Antibody variants against a ribbon-helix-helix protein

The target was a ribbon-helix-helix domain-containing protein from an Alphaproteobacteria bacterium.

Target sequence: MSKLRNRVISIYERKTSMRLATEEWTAFDDICKREQLKRKKLLELIEDHKAPNFGLTCYVRLFTIAYMHKLAKTAGLCKCANNDNKDVYRTFHEIS

Starting antibody Fv, numbered sequentially along each chain: VH: EVQLQQSGAELVRPGASVKLSCKASGYLLSIPRIHWVKQTPVHGLEWIGAIDLLVNITVYNQKFKGKATLTADISSTTAYMELRSLTSEDSAVYFCISMTQLSGGEYWGQGTTLTVSS VL: DIVMTQSPSSLAVSAGEKVTLSCKSSQSLLDSEYKKYFLAWYQQKPGLSPTLLIYWASTRASGVPDRFTGSGSGTDFTLTITSVQAEDLAVYYCKQYLNLITFGGGTKLEIK

All structures and binding outcomes here were estimated by computation, and none was measured.

Design 1. In the heavy-chain D52E variant, predicted recognition of the target was poorer than in the parent, the best design so far. Asp52, in CDR-H2, had hydrogen-bonded to and packed against target Tyr59. Glutamate keeps the charge but reaches farther, perhaps misplacing it, though no reliable pose emerged to show this.

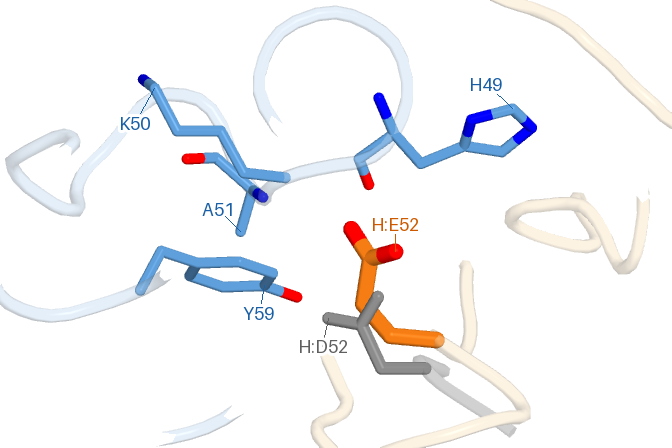
Heavy-chain D52E near target His49 and Tyr59, with the old side chain gray, the new one orange and target residues blue. Dashes in these pictures mark polar contacts in a single prediction; the text follows the consensus of the predictions, so the two can differ.

Design 2. With heavy-chain I31V/R33S, the complex was predicted to form more readily, and this became the parent. CDR-H1 position 31 made no steady contact either way. Arg33 had rested against target Ala51, whereas Ser33 hydrogen-bonded to the target's His49 backbone, and heavy-chain His35 and Trp47 reached target Pro52. The smaller side chain may have allowed a closer approach, though neither replacement was tried alone.

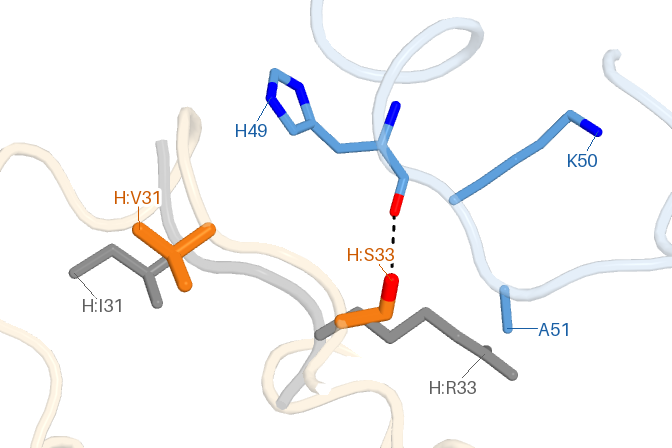
Heavy-chain I31V/R33S beside target His49, Lys50 and Ala51.

Design 3. The heavy-chain Y27M/S103T variant seemed, in the model, to bind less strongly than the parent. Tyr27 had hydrogen-bonded to target Glu35 and touched Leu37; methionine, lacking the hydroxyl, held neither. In CDR-H3, Thr103 kept the side-chain hydrogen bond to target Asp48 but lost the backbone one. Either loss could have mattered.

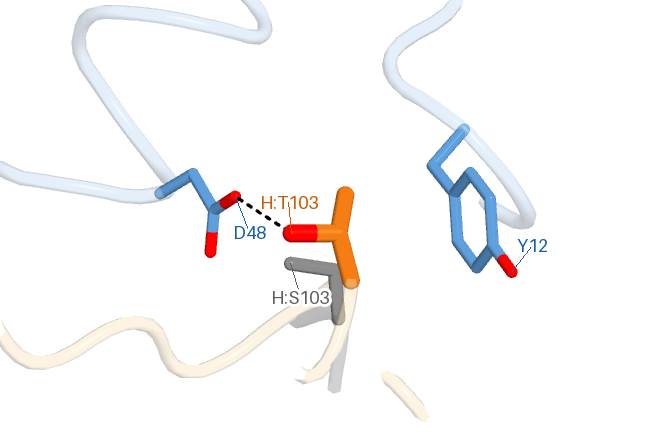
Heavy-chain S103T beside target Tyr12 and Asp48.

Design 4. For heavy-chain T100F with light-chain E33D/Y34I, predicted recognition was far poorer, and no pose was dependable. Thr100 had lain against target Asp48 and His49. In CDR-L1, Glu33 had formed a salt bridge with target Arg14, and Tyr34 had hydrogen-bonded to Arg14 and Glu47. Crowding by phenylalanine, aspartate's shorter reach and the missing hydroxyl were all plausible causes.

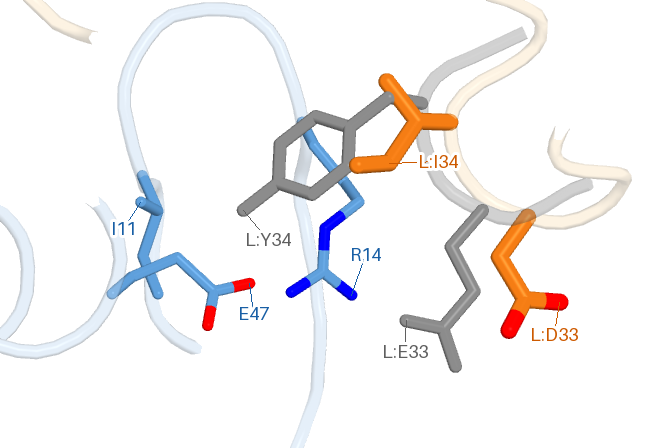
Light-chain E33D/Y34I laid onto the parent's pose, near target Ile11, Arg14 and Glu47.

Design 5. After heavy-chain D52N, the complex was expected to form less readily. The neutral amide kept aspartate's contacts with target Tyr59, so the local picture did not explain the result. Elsewhere, contacts shifted both ways, with heavy-chain Ser30 and Gln101 losing backbone hydrogen bonds to target His49 and Asp48, respectively.

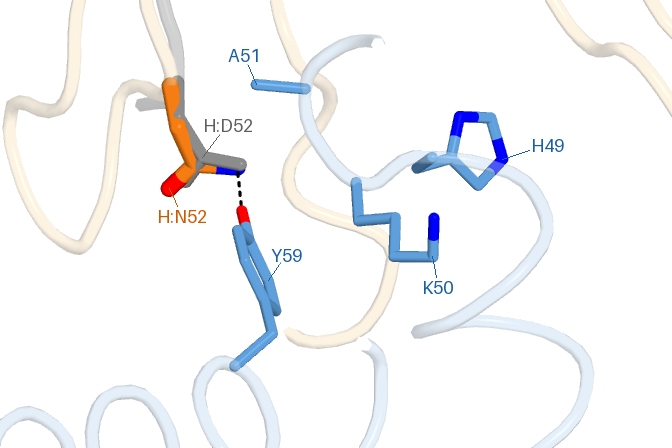
Heavy-chain D52N near target His49 and Tyr59.

Design 6. It appeared from the prediction that heavy-chain P32L bound far more strongly, and it became the parent. Pro32 had touched only target His49, while leucine also reached Ile46 and Tyr59. Its longer, nonpolar side chain probably filled a hydrophobic patch beside the target's helices that proline had left open.

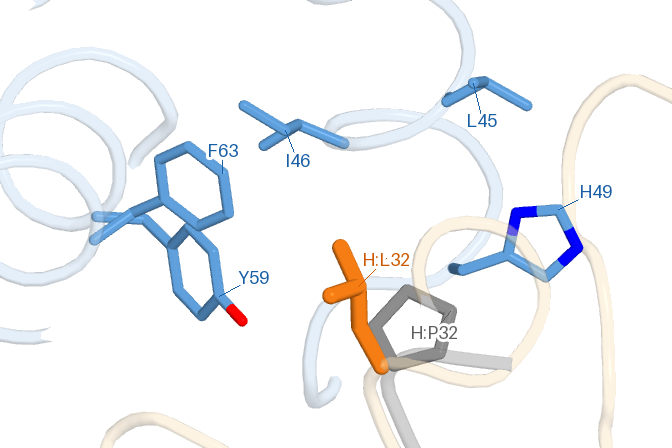
Heavy-chain P32L among target Leu45, Ile46, His49, Tyr59 and Phe63.

Design 7. In the variant combining heavy-chain L32E/L54F with light-chain L100I, predicted recognition was far poorer. Leu54 had packed against target Phe63, Ala66 and Tyr67, and Leu100, in CDR-L3, had contacted target Asn53. With no trustworthy pose the cause stayed open, although a charge in Leu32's nonpolar surroundings was a likely contributor.

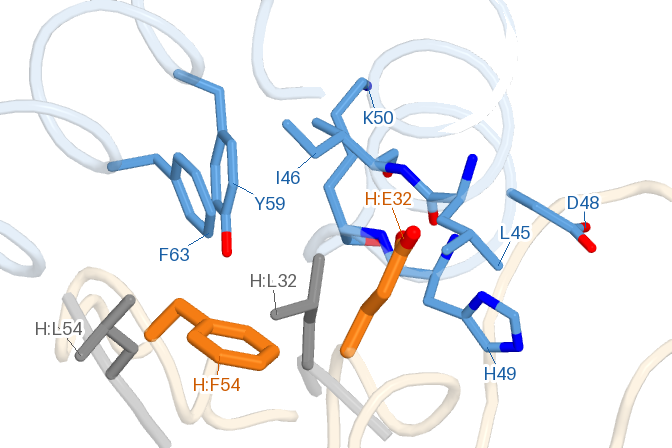
Heavy-chain L32E/L54F laid onto the parent's pose, near target Ile46, His49, Tyr59 and Phe63.

Design 8. With heavy-chain L32I/T100S, the complex was predicted to form less readily. Ile32 still met target Ile46 and His49 but missed Tyr59, perhaps because it branches closer to the backbone. Ser100 traded threonine's packing for a hydrogen bond to target Asp48. Their separate effects could not be told apart.

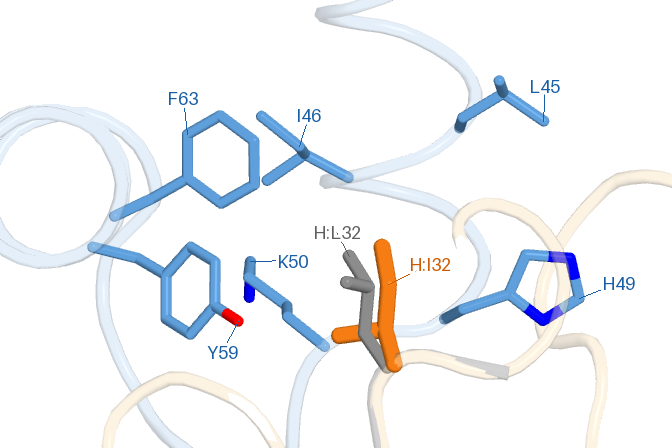
Heavy-chain L32I near target Ile46, His49 and Tyr59.

Design 9. Heavy-chain S33N/D52P with light-chain Y34E seemed to bind far less strongly in the model, which found no convincing pose. Ser33 had hydrogen-bonded to the target's His49 backbone, and Asp52 to target Tyr59. Proline has no polar side chain to offer, and glutamate replacing Tyr34 could have repelled target Glu47.

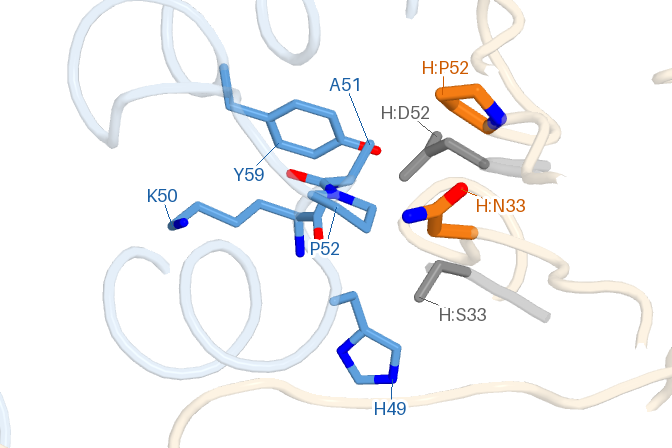
Heavy-chain S33N/D52P near target His49, Ala51, Pro52 and Tyr59.

Design 10. In the heavy-chain L32K variant, predicted recognition was far poorer than in the parent. Lysine still packed against target Ile46 and His49 but lost Tyr59, and its charge found no partner. This lone replacement suggested that the site needed hydrophobic character as well as length.

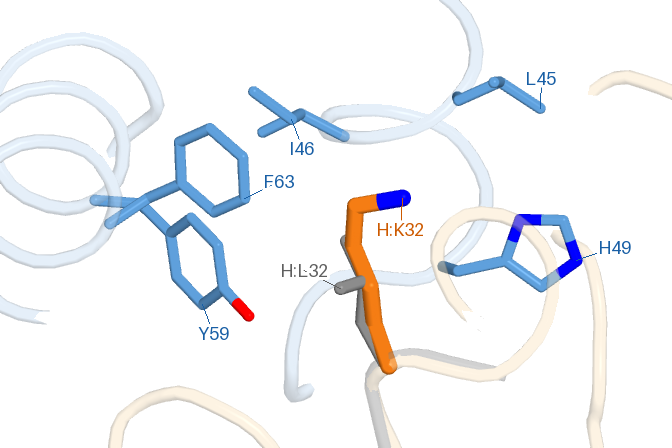
Heavy-chain L32K near target Ile46, His49 and Tyr59.

Design 11. After heavy-chain S30Q, the complex was expected to form about as readily, and the parent was kept. Glutamine added packing on target His49 and preserved the hydrogen bond to it, which came from the binder's backbone and so need not have depended on serine.

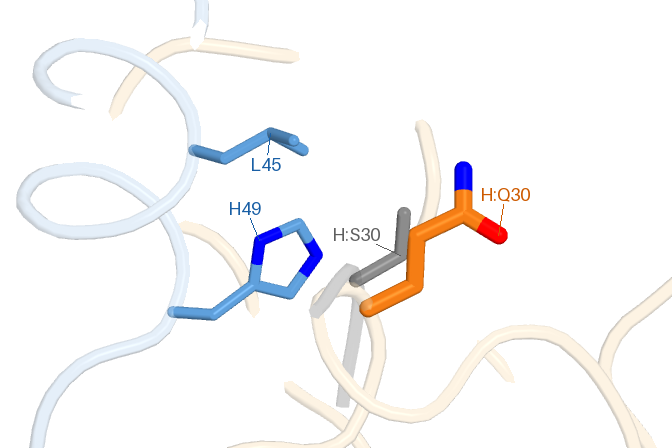
Heavy-chain S30Q beside target Leu45 and His49.

Design 12. The heavy-chain L54P variant appeared to match the parent's predicted binding and was not adopted. Proline kept target Phe63 but gave up Ala66 and Tyr67, suggesting that those contacts were dispensable or offset by shifts elsewhere. Heavy-chain Tyr27, for instance, exchanged its hydrogen bond to target Glu35 for packing on Leu45.

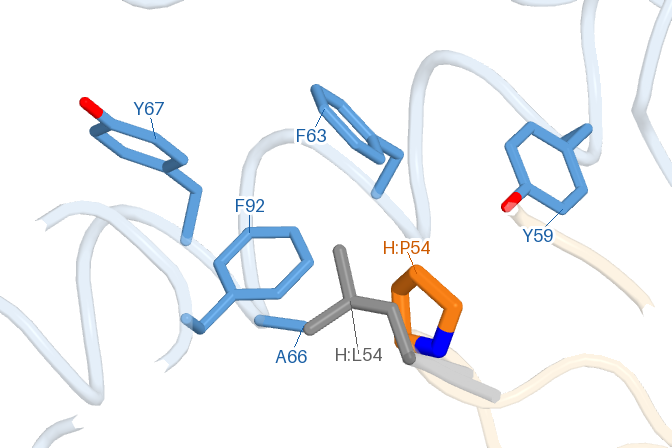
Heavy-chain L54P near target Phe63, Ala66 and Tyr67.

Design 13. In the heavy-chain S30Q/V31L variant, predicted recognition about equalled the parent's, so the parent stayed. Gln30 packed against target His49 without the earlier backbone hydrogen bond. Val31 had only grazed that histidine, and Leu31 made no lasting contact, so both positions looked tolerant.

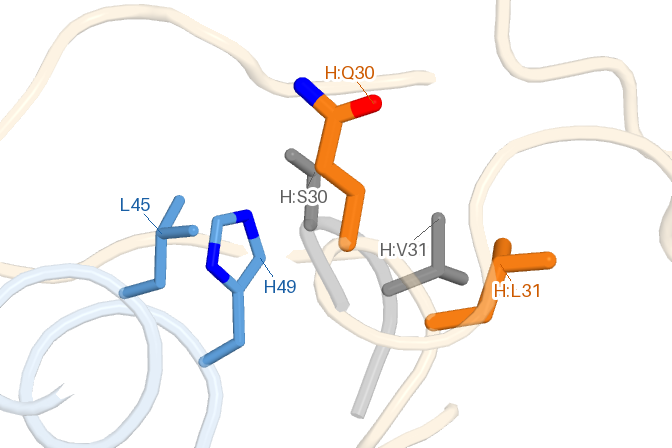
Heavy-chain S30Q/V31L beside target Leu45 and His49.

Design 14. With heavy-chain L32N/S103L and light-chain E33I, the complex was predicted to form far less readily, and its pose was uncertain. Asparagine made the hydrophobic position 32 polar, while the other replacements removed the hydroxyl bonded to target Asp48 and the charge paired with target Arg14. Any of these might have contributed.

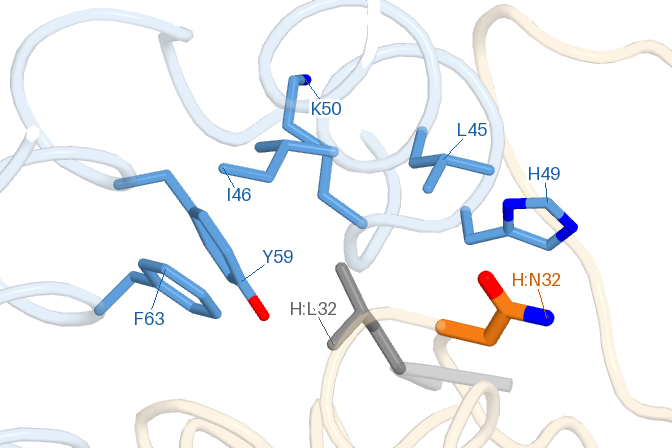
Heavy-chain L32N laid onto the parent's pose, near target Ile46, His49 and Tyr59.

Design 15. The heavy-chain D52Y/L54I/Q101R variant seemed, by computation, to bind more strongly, and it became the parent. Tyr52 left target Tyr59 and spread its ring along His49, Lys50, Ala51 and Pro52. Ile54 kept leucine's partners. Arg101 retained glutamine's hydrogen bonds and added a salt bridge to target Glu47, despite the like charge of target Lys50 nearby. Heavy-chain Leu32 also gained target Leu45 and Phe63. Broader packing and charge pairing may have outweighed lost hydrogen bonds to the His49 backbone, but no replacement was isolated.

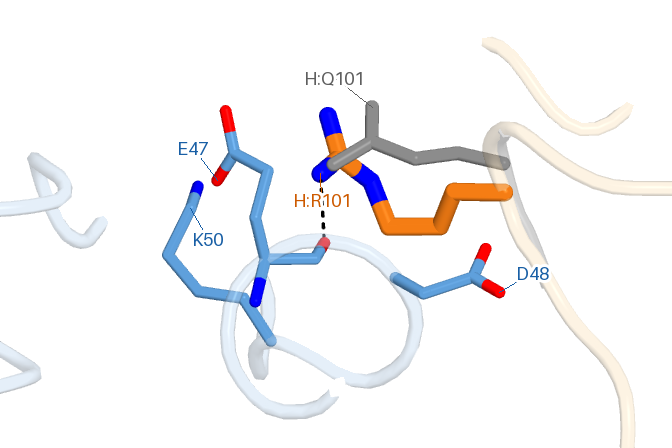
Heavy-chain Q101R beside target Glu47, Asp48 and Lys50.

Design 16. In the heavy-chain T100G variant, predicted recognition was poorer than in the parent. Threonine had packed against target Asp48, which glycine hardly brushed, and heavy-chain Leu29 lost target Glu35 and Phe63 as CDR-H1 contacts shifted. Removing the side chain may also have loosened CDR-H3.

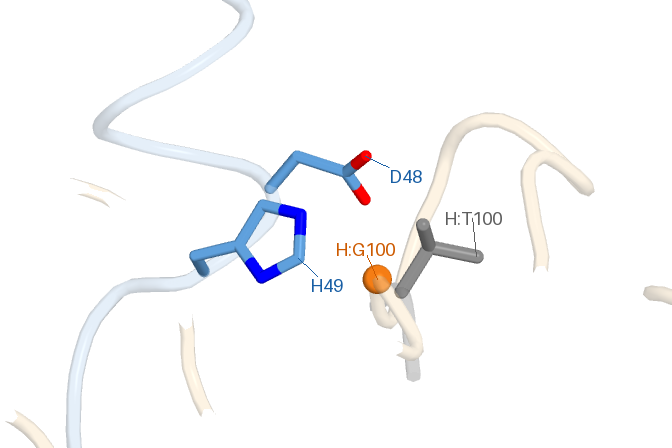
Heavy-chain T100G beside target Asp48 and His49.

Design 17. After light-chain K36S, the complex was expected to form about as readily, and the parent was retained. Lys36, in CDR-L1, had formed a salt bridge with target Glu13 that serine could not replace. That pair apparently added little, as is common for charges exposed to water.

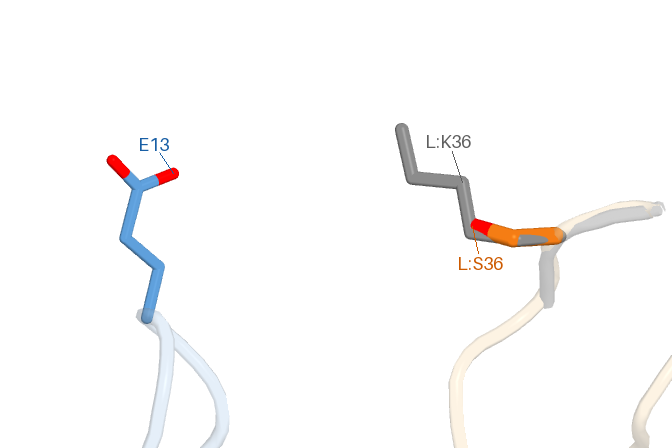
Light-chain K36S beside target Glu13.

The best overall was design 15, carrying heavy-chain I31V/P32L/R33S/D52Y/L54I/Q101R, with a confidently modelled interface and far better predicted binding than the start.

Final sequence: VH: EVQLQQSGAELVRPGASVKLSCKASGYLLSVLSIHWVKQTPVHGLEWIGAIYLIVNITVYNQKFKGKATLTADISSTTAYMELRSLTSEDSAVYFCISMTRLSGGEYWGQGTTLTVSS VL: DIVMTQSPSSLAVSAGEKVTLSCKSSQSLLDSEYKKYFLAWYQQKPGLSPTLLIYWASTRASGVPDRFTGSGSGTDFTLTITSVQAEDLAVYYCKQYLNLITFGGGTKLEIK

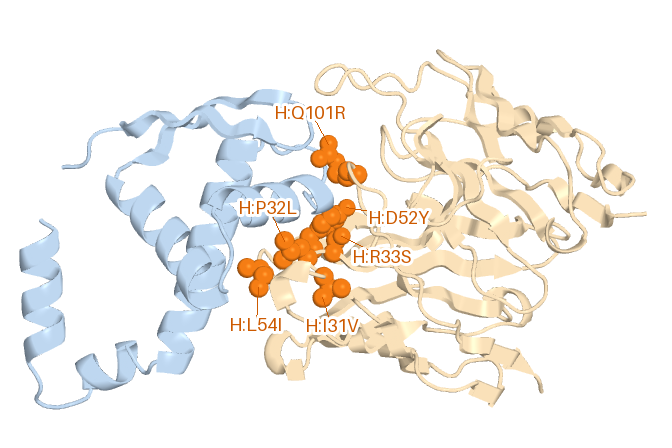
The final complex, with the target pale blue, the binder pale orange and side chains differing from the start as orange spheres.

The predictions most clearly favored leucine at heavy-chain position 32, against target Leu45, Ile46, His49 and Phe63. They also favored designs with heavy-chain Ser33 beside target His49, an aromatic Tyr52 along the target's loop through Pro52, and Arg101 opposite target Glu47, though these arrived alongside other replacements. Nonpolar heavy-chain residues 29, 54 and 55 covered target Phe63. Heavy-chain residues 100 to 103 held target Asp48, largely through backbone hydrogen bonds, while light-chain Glu33 and Tyr34 met target Arg14. Heavy-chain positions 30, 31 and 54 and light-chain position 36 tolerated change.

The predictions argued against lysine at heavy-chain 32, and probably other charged or polar residues there, against glycine at heavy-chain 100, and against glutamate or asparagine at heavy-chain 52. They also disfavored every combination that removed light-chain Glu33 or Tyr34.